# Fitting a minibinder to SinR

Near the end of the target chain sits a phenylalanine whose ring is surrounded by side chains from both binder helices. The target is the HTH-type transcriptional regulator SinR from Clostridia, and its partner is an 89-residue minibinder. All structures and binding changes here are computed predictions, unconfirmed by measurement.

Target: MVGEALRLLRIFNGYKSAELAEKLGISQSYVSEIENNKKQPTMDILDKYASVFEMKKSTLLLFAEALENDVEAQNDKKQKVALAGMKLLKILERVGKFEDE

Starting binder: MKKVSELSKKDKKRLKKAEELIAEAKEDYSEFATLIPIAYIMMVEKSNEEGGEEQAKEYEQYYEALKSGHKILEELIERLEKARKKILQ

Predicted starting complex, target first:
Amino acid sequence: MVGEALRLLRIFNGYKSAELAEKLGISQSYVSEIENNKKQPTMDILDKYASVFEMKKSTLLLFAEALENDVEAQNDKKQKVALAGMKLLKILERVGKFEDE
Amino acid sequence: MKKVSELSKKDKKRLKKAEELIAEAKEDYSEFATLIPIAYIMMVEKSNEEGGEEQAKEYEQYYEALKSGHKILEELIERLEKARKKILQ
């Protein structure tokens, strides 16, 4: 699931895969594999993603967790934040498709 | 600006889609705006409780994530409004 959030955040920031790969210091094919969940990024690579997207790694991971349906909320407020994060990622995808048309 | 009746069938469809996305993004924007002060208040309350530092840090993370998402939604709305104006030009 982290790959989908990373792809959506890349598109939001206006980076093509090649541009992001250059900024991360990894191959474009490796970016593609990460975004398609074929490979899990290392902690060092996640730190680089967070830096390029100008956010804390913890914030990036919370957005990625919002895509997981298996996360059990312990209280109403945590559940509302997780649901809001899921809505954000879904609208990012829909706007991306709209802009590509 | 053109009237909707002057648009092609393709442009009417695209305009309707843009307007739907704008409305949805604005609803999400308002929801984030509501959650931000709640997360902040919980962070402060847990910071003042004995033994509450771990929970305070958790609410700080929610607060930061909500602020980031709120800004992302603001930028999406701006991009969608520009696209809508372009269709009507």
């Amino acid at each position: 699931m982290v790959g989908e959030a990373l792809r959506l955040l890349r598109i939001f920031n206006g980076y093509k895969s090649a541009e992001l790969a250059e900024k991360l210091g990894i191959s474009q094919s490796y970016v593609s594999e990460i975004e398609n969940n074929k490979k899990q990024p290392t902690m060092d690579i996640l730190d680089k993603y967070a830096s390029v997207f100008e956010m804390k790694k913890s914030t990036l991971l919370l957005f990625a967790e919002a895509l997981e349906n298996d996360v059990e909320a312990q209280n109403d407020k945590k559940q509302k934040v997780a649901l809001a994060g899921m809505k954000l990622l879904k609208i990012l995808e829909r706007v991306g498709k709209f802009e590509d048309e | 600006m053109k009237k909707v009746s002057e648009l092609s069938k393709k442009d009417k469809k695209r305009l309707k889609k843009a307007e739907e996305l704008i409305a949805e993004a604005k609803e999400d924007y308002s929801e984030f705006a509501t959650l931000i002060p709640i997360a902040y208040i919980m962070m402060v309350e847990k910071s003042n409780e004995e033994g509450g530092e771990e929970q305070a840090k958790e609410y700080e993370q929610y607060y930061e994530a909500l602020k980031s998402g709120h800004k992302i939604l603001e930028e999406l709305i701006e991009r969608l409004e520009k696209a809508r104006k372009k269709i009507l030009q």

Each step mutates the working design, meaning the best binder so far.

## Step 1

Under Q61->L and R79->V, both in helix 2, predicted affinity falls sharply, and no reliable complex emerges. Q61 originally rests on target S58, while R79 bonds to the backbone of target F12 and pairs with E99. Valine can make neither polar link, a plausible cost.

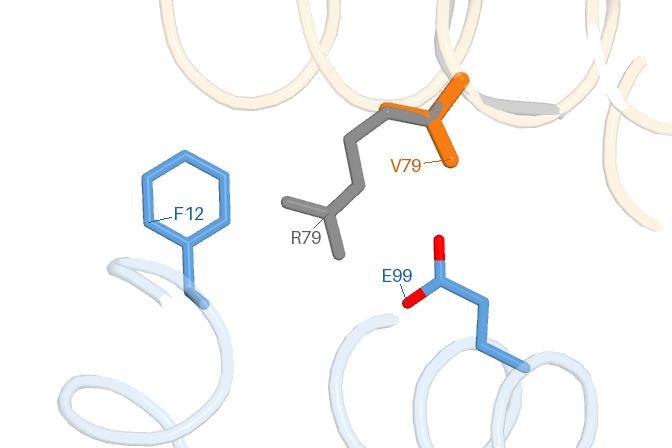
R79->V overlaid on the earlier pose, with the old side chain gray, the new one orange, and target F12 and E99 blue. The close-ups each come from a single predicted structure, whose polar contacts are dashed; the discussion ignores those that don't recur across predictions.

## Step 2

The modeled complex suggests that M42->E, Q61->I, E64->D and S68->E tighten binding. E42 and D64 form salt bridges with target K77 and K56, respectively, while I61 stays on target S58. Where S68 only grazed target T59, E68 hydrogen-bonds to it and to the K56 backbone, and lies against M55. Acids seem to suit this lysine-bearing surface. All four mutations carry forward.

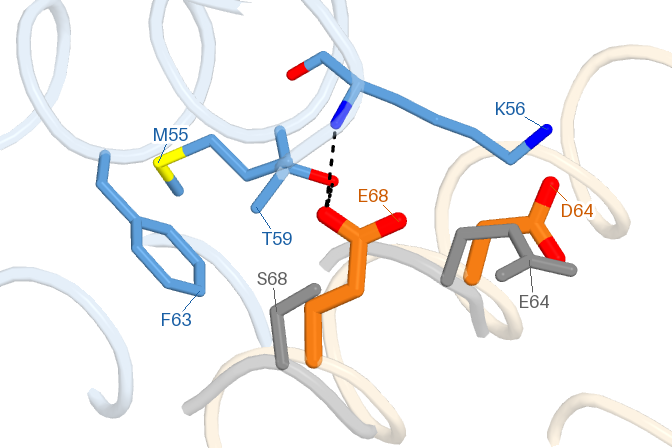
S68->E and E64->D beside target M55, K56, T59 and F63.

## Step 3

The variant with D28->N, L35->I and Y62->K shows essentially no change in predicted affinity. N28 adds a hydrogen bond to the backbone of target A84, but I35 nearly loses target K80, and K62 gives up the tyrosine's contacts with target K77 and K78. Gains and losses may cancel, and the working design stays.

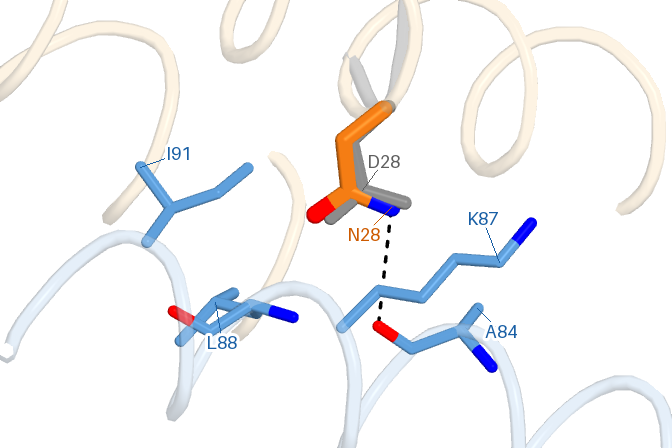
D28->N among target A84, K87, L88 and I91.

## Step 4

Following E24->A, I41->K and Y62->K, the binder is predicted to bind more strongly. A24 loses a salt bridge to target R94, position 41 has no lasting contact either way, and K62 retains only target V81. These contacts do not explain the gain. All three mutations are kept.

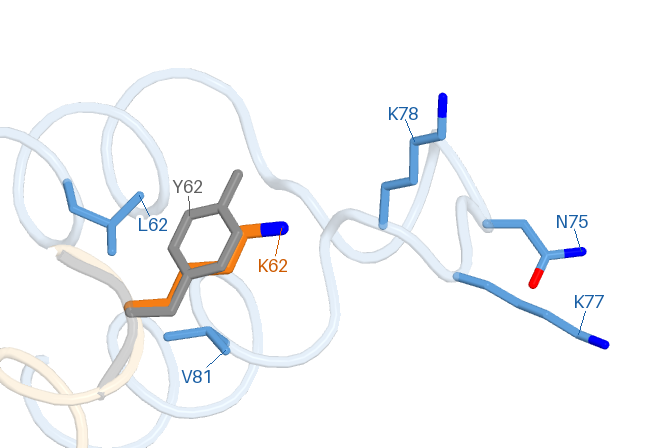
Y62->K near target K77, K78 and V81.

## Step 5

Under D28->Y, I61->E, D64->E and E68->K, computed affinity moves downward. Y28 loses the hydrogen bond to target L88, and E64 the salt bridge to target K56, though E61 still meets target S58. K68 trades its bonds to target K56 and T59 for one to the E54 backbone. The thinner polar network may be responsible.

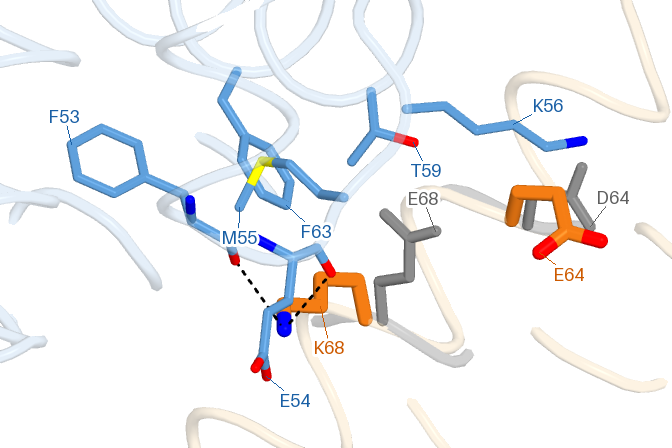
E68->K and D64->E beside target E54, M55, K56 and T59.

## Step 6

Modeling suggests that L21->Q and G69->D greatly loosen binding, leaving the binder's placement uncertain. L21 normally nestles against target R94, V95 and F98, and G69 lies near target F63 and L88. Both mutations bring polar groups to largely greasy surfaces, where shedding water is probably costly.

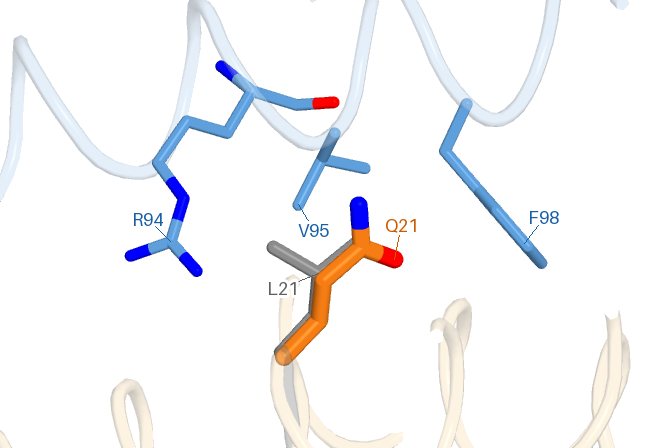
L21->Q overlaid on the earlier pose, with target R94, V95 and F98.

## Step 7

For I72->V with R79->Q, the prediction is a large loss in affinity, with no dependable pose. Valine shortens a side chain that touches target F12 and L88, and glutamine removes the charge that pairs with target E99. Either could matter.

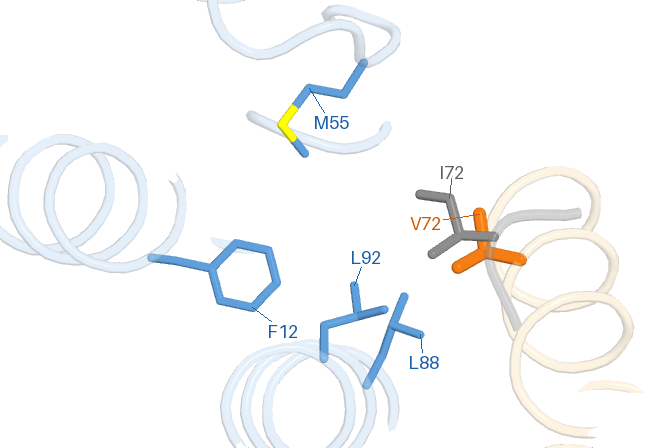
I72->V near target F12, M55, L88 and L92.

## Step 8

Following K17->V, K62->E, A65->E and L76->N, predicted binding is weaker. E62 gains salt bridges to target K77 and K78, but V17 loses one to target E101. E65 leaves target T59 and F63, and N76 largely abandons the leucine's contacts with target F12, L92 and V95. Lost packing may outweigh the new charge pairs.

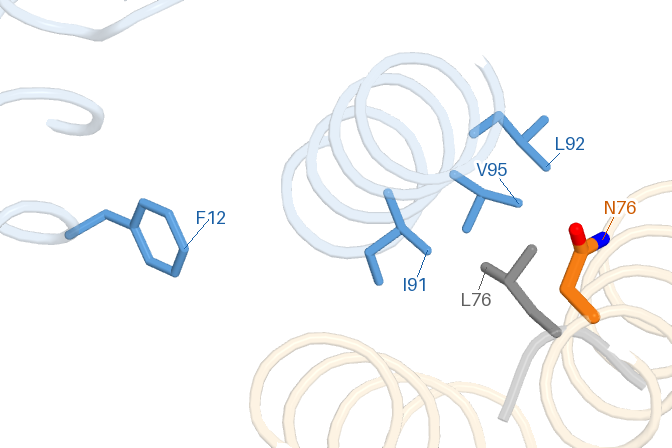
L76->N among target F12, I91, L92 and V95.

## Step 9

Under K17->A, A24->G, E31->R and R79->Q, expected affinity drops steeply, and the complex is unresolved. K17, E31 and R79 had paired with target E101, K87 and E99, respectively. The replacements cannot keep those salt bridges, and glycine may also weaken helix 1.

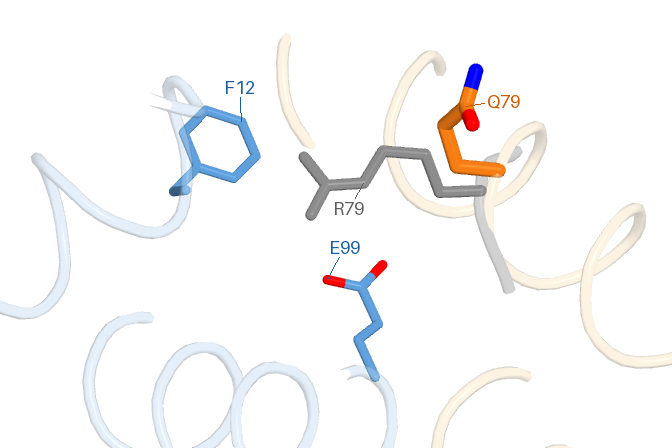
R79->Q overlaid on the earlier pose, with target F12 and E99.

## Step 10

The modeled complex suggests that R14->I and D28->N, both in helix 1, tighten binding. I14 stays against target F98 but gives up the arginine's hydrogen bond and salt bridge. N28 bonds to the backbone of target A84 as well as L88, plausibly because an amide can donate hydrogen bonds. Both mutations are kept, though neither is tested alone, and N28 brought no net gain with different partners in step 3.

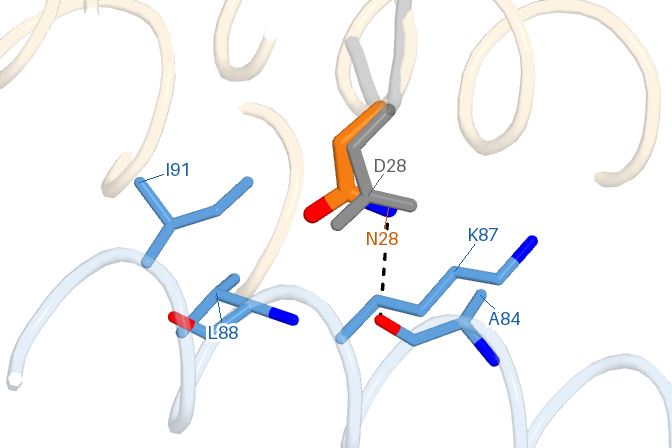
D28->N beside target A84, K87, L88 and I91.

## Step 11

The variant with A25->Q and A65->P shows a large predicted loss in affinity and no trustworthy pose. A25 only brushes target I91, while A65 fits against target T59 and F63. Proline probably distorts helix 2, though glutamine could also crowd the interface.

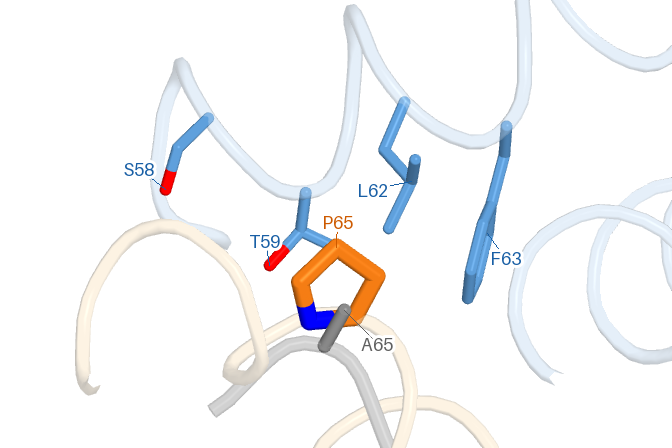
A65->P overlaid on the earlier pose, with target T59 and F63.

## Step 12

Following I14->A, K17->G, E31->R and E75->N, the binder is predicted to bind far more weakly and cannot be placed reliably. I14 and K17 had covered target F98, whereas E75 hardly reached target F12. Smaller residues likely expose the F98 ring, and R31 may repel target K87.

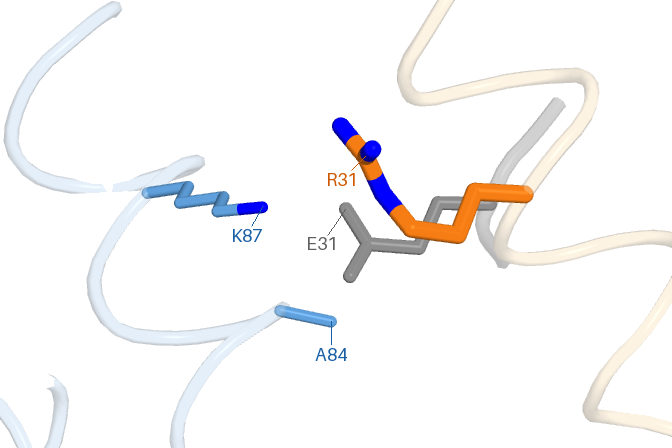
E31->R overlaid on the earlier pose, with target A84 and K87.

## Step 13

Under N28->Y, F32->Y and A65->V, computed affinity plunges, with no convincing complex. N28 had supplied backbone hydrogen bonds, F32 lay against target F63, A84 and L88, and A65 also met target F63. All three replacements are larger, which suggests crowding.

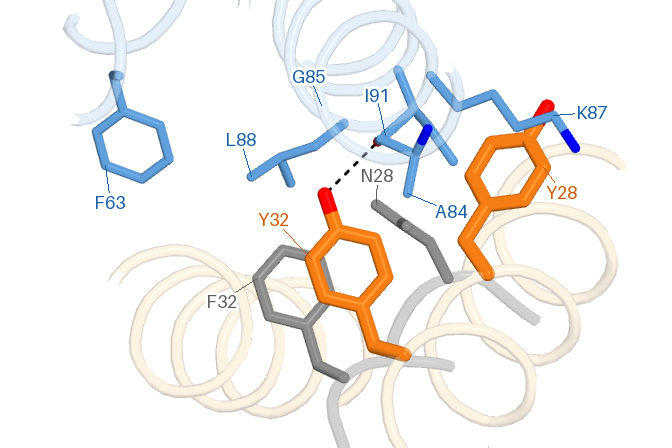
N28->Y and F32->Y near target F63, A84, L88 and I91.

## Step 14

Modeling suggests that K17->M and L21->F loosen binding severely, leaving no clear pose. Both original residues touch target F98. The replacements are hydrophobic, so greasiness alone seems insufficient here, and a rigid ring may not fit the leucine's space.

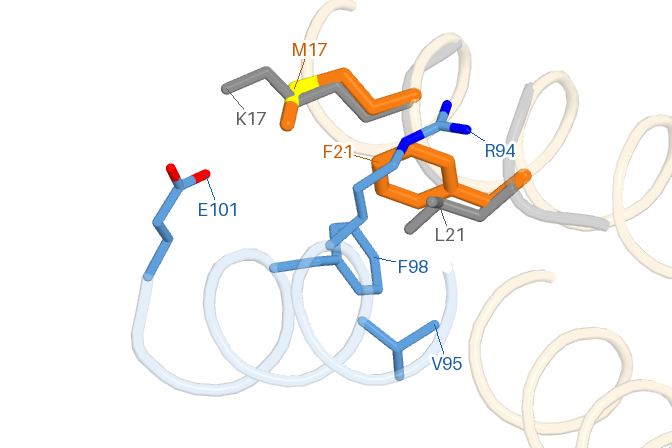
L21->F and K17->M overlaid on the earlier pose, with target R94, V95, F98 and E101.

## Step 15

For L35->E with L66->Q, the prediction is a steep loss in affinity and an uncertain arrangement. The leucines rest on target K80 and V81, respectively. Although glutamate could in principle pair with the lysine, nonpolar contact may count for more here.

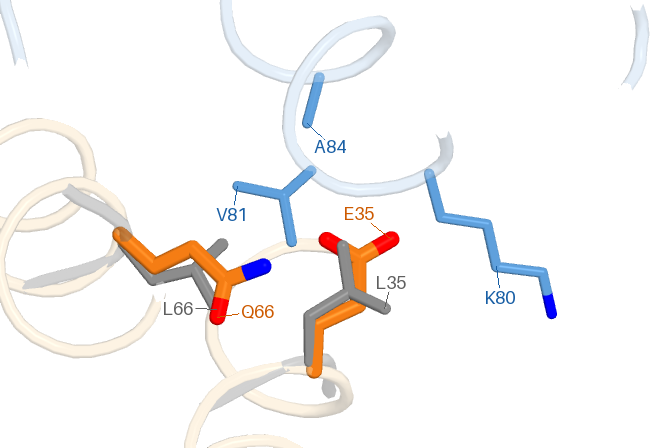
L35->E and L66->Q overlaid on the earlier pose, with target K80, V81 and A84.

## Step 16

Following F32->I and I72->F, expected binding is much weaker, with no credible pose. F32 and I72 reach target L88 from different helices. Swapping them preserves composition but may leave a gap by target F63 and crowd target F12.

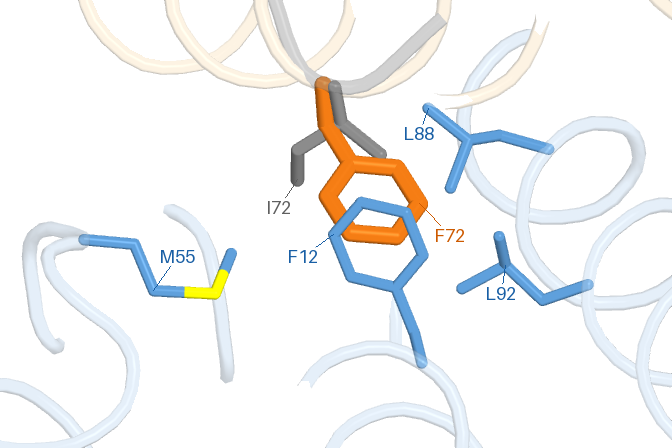
I72->F overlaid on the earlier pose, with target F12, M55, L88 and L92.

## Step 17

Under E20->K, I61->V and L66->S, predicted affinity falls far, and the new contacts cannot be established. E20 had skimmed target R94, with I61 on target S58 and L66 on target V81. Shorter side chains probably sacrifice packing, and lysine may repel the arginine.

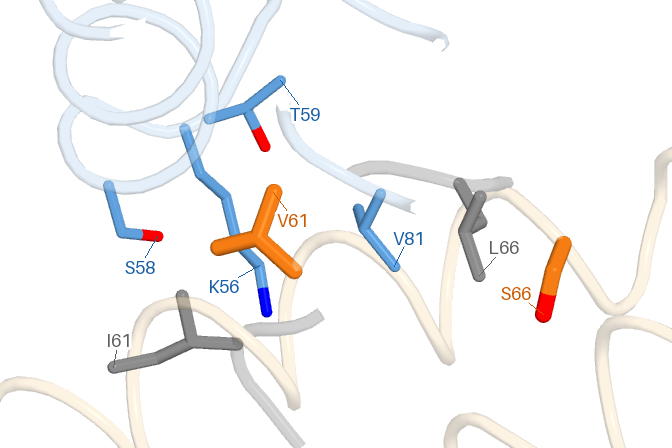
I61->V and L66->S overlaid on the earlier pose, with target S58 and V81.

## Step 18

The modeled complex suggests that L35->V, L66->V and G69->Y greatly loosen binding. V35 shifts from target K80 to V81, which V66 still touches. Y69 reaches target T59, F63, G85 and L88, but binder F32 loses its hold on F63 and L88. The tyrosine may displace F32 from space that glycine left open.

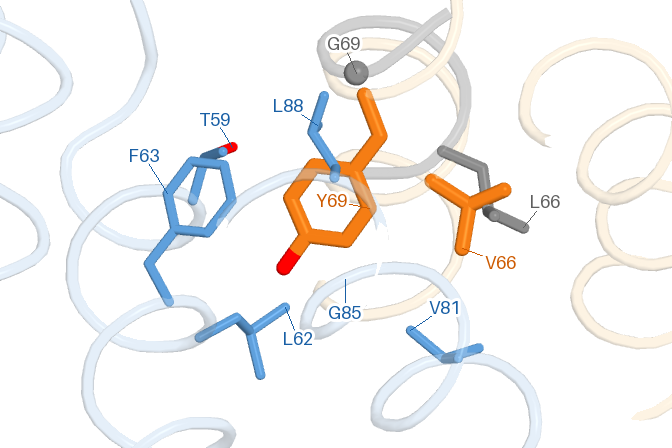
G69->Y and L66->V among target T59, F63, V81, G85 and L88.

## The final design

The best design comes from step 10 and combines the mutations of steps 2, 4 and 10. It is predicted to bind far better than the starting binder.

Final binder: MKKVSELSKKDKKILKKAEELIAAAKENYSEFATLIPIAYKEMVEKSNEEGGEEQAKEYEIKYDALKEGHKILEELIERLEKARKKILQ

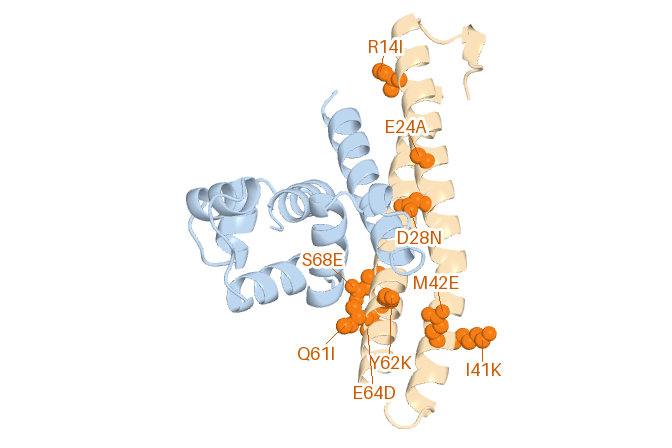
The final complex, with the target pale blue, the binder pale orange, and side chains changed from the start as orange spheres.

## What SinR wants from a binder

The predictions favor a closely fitted hydrophobic core, although grouped mutations make each position's role an inference. Binder I14, K17, A18, L21 and L80 surround target F98. Binder F32, I72, L73 and L76 cover the patch formed by target F12, F63, L88 and L92, while binder L35 and L66 rest on target K80 and V81.

Around that core, the models favor matched polar groups on the binder: an amide at 28 for the target backbone, acids at 31 and 64 for target K87 and K56, glutamate at 68 for target K56 and T59, and arginine at 79 for the backbone of target F12.

They also favor keeping binder positions 65 and 69 small. The changes to avoid are polar replacements for core leucines, reshaped side chains at 21, 32 or 72, reversed charges at 31 or 68, and new prolines or glycines within the helices.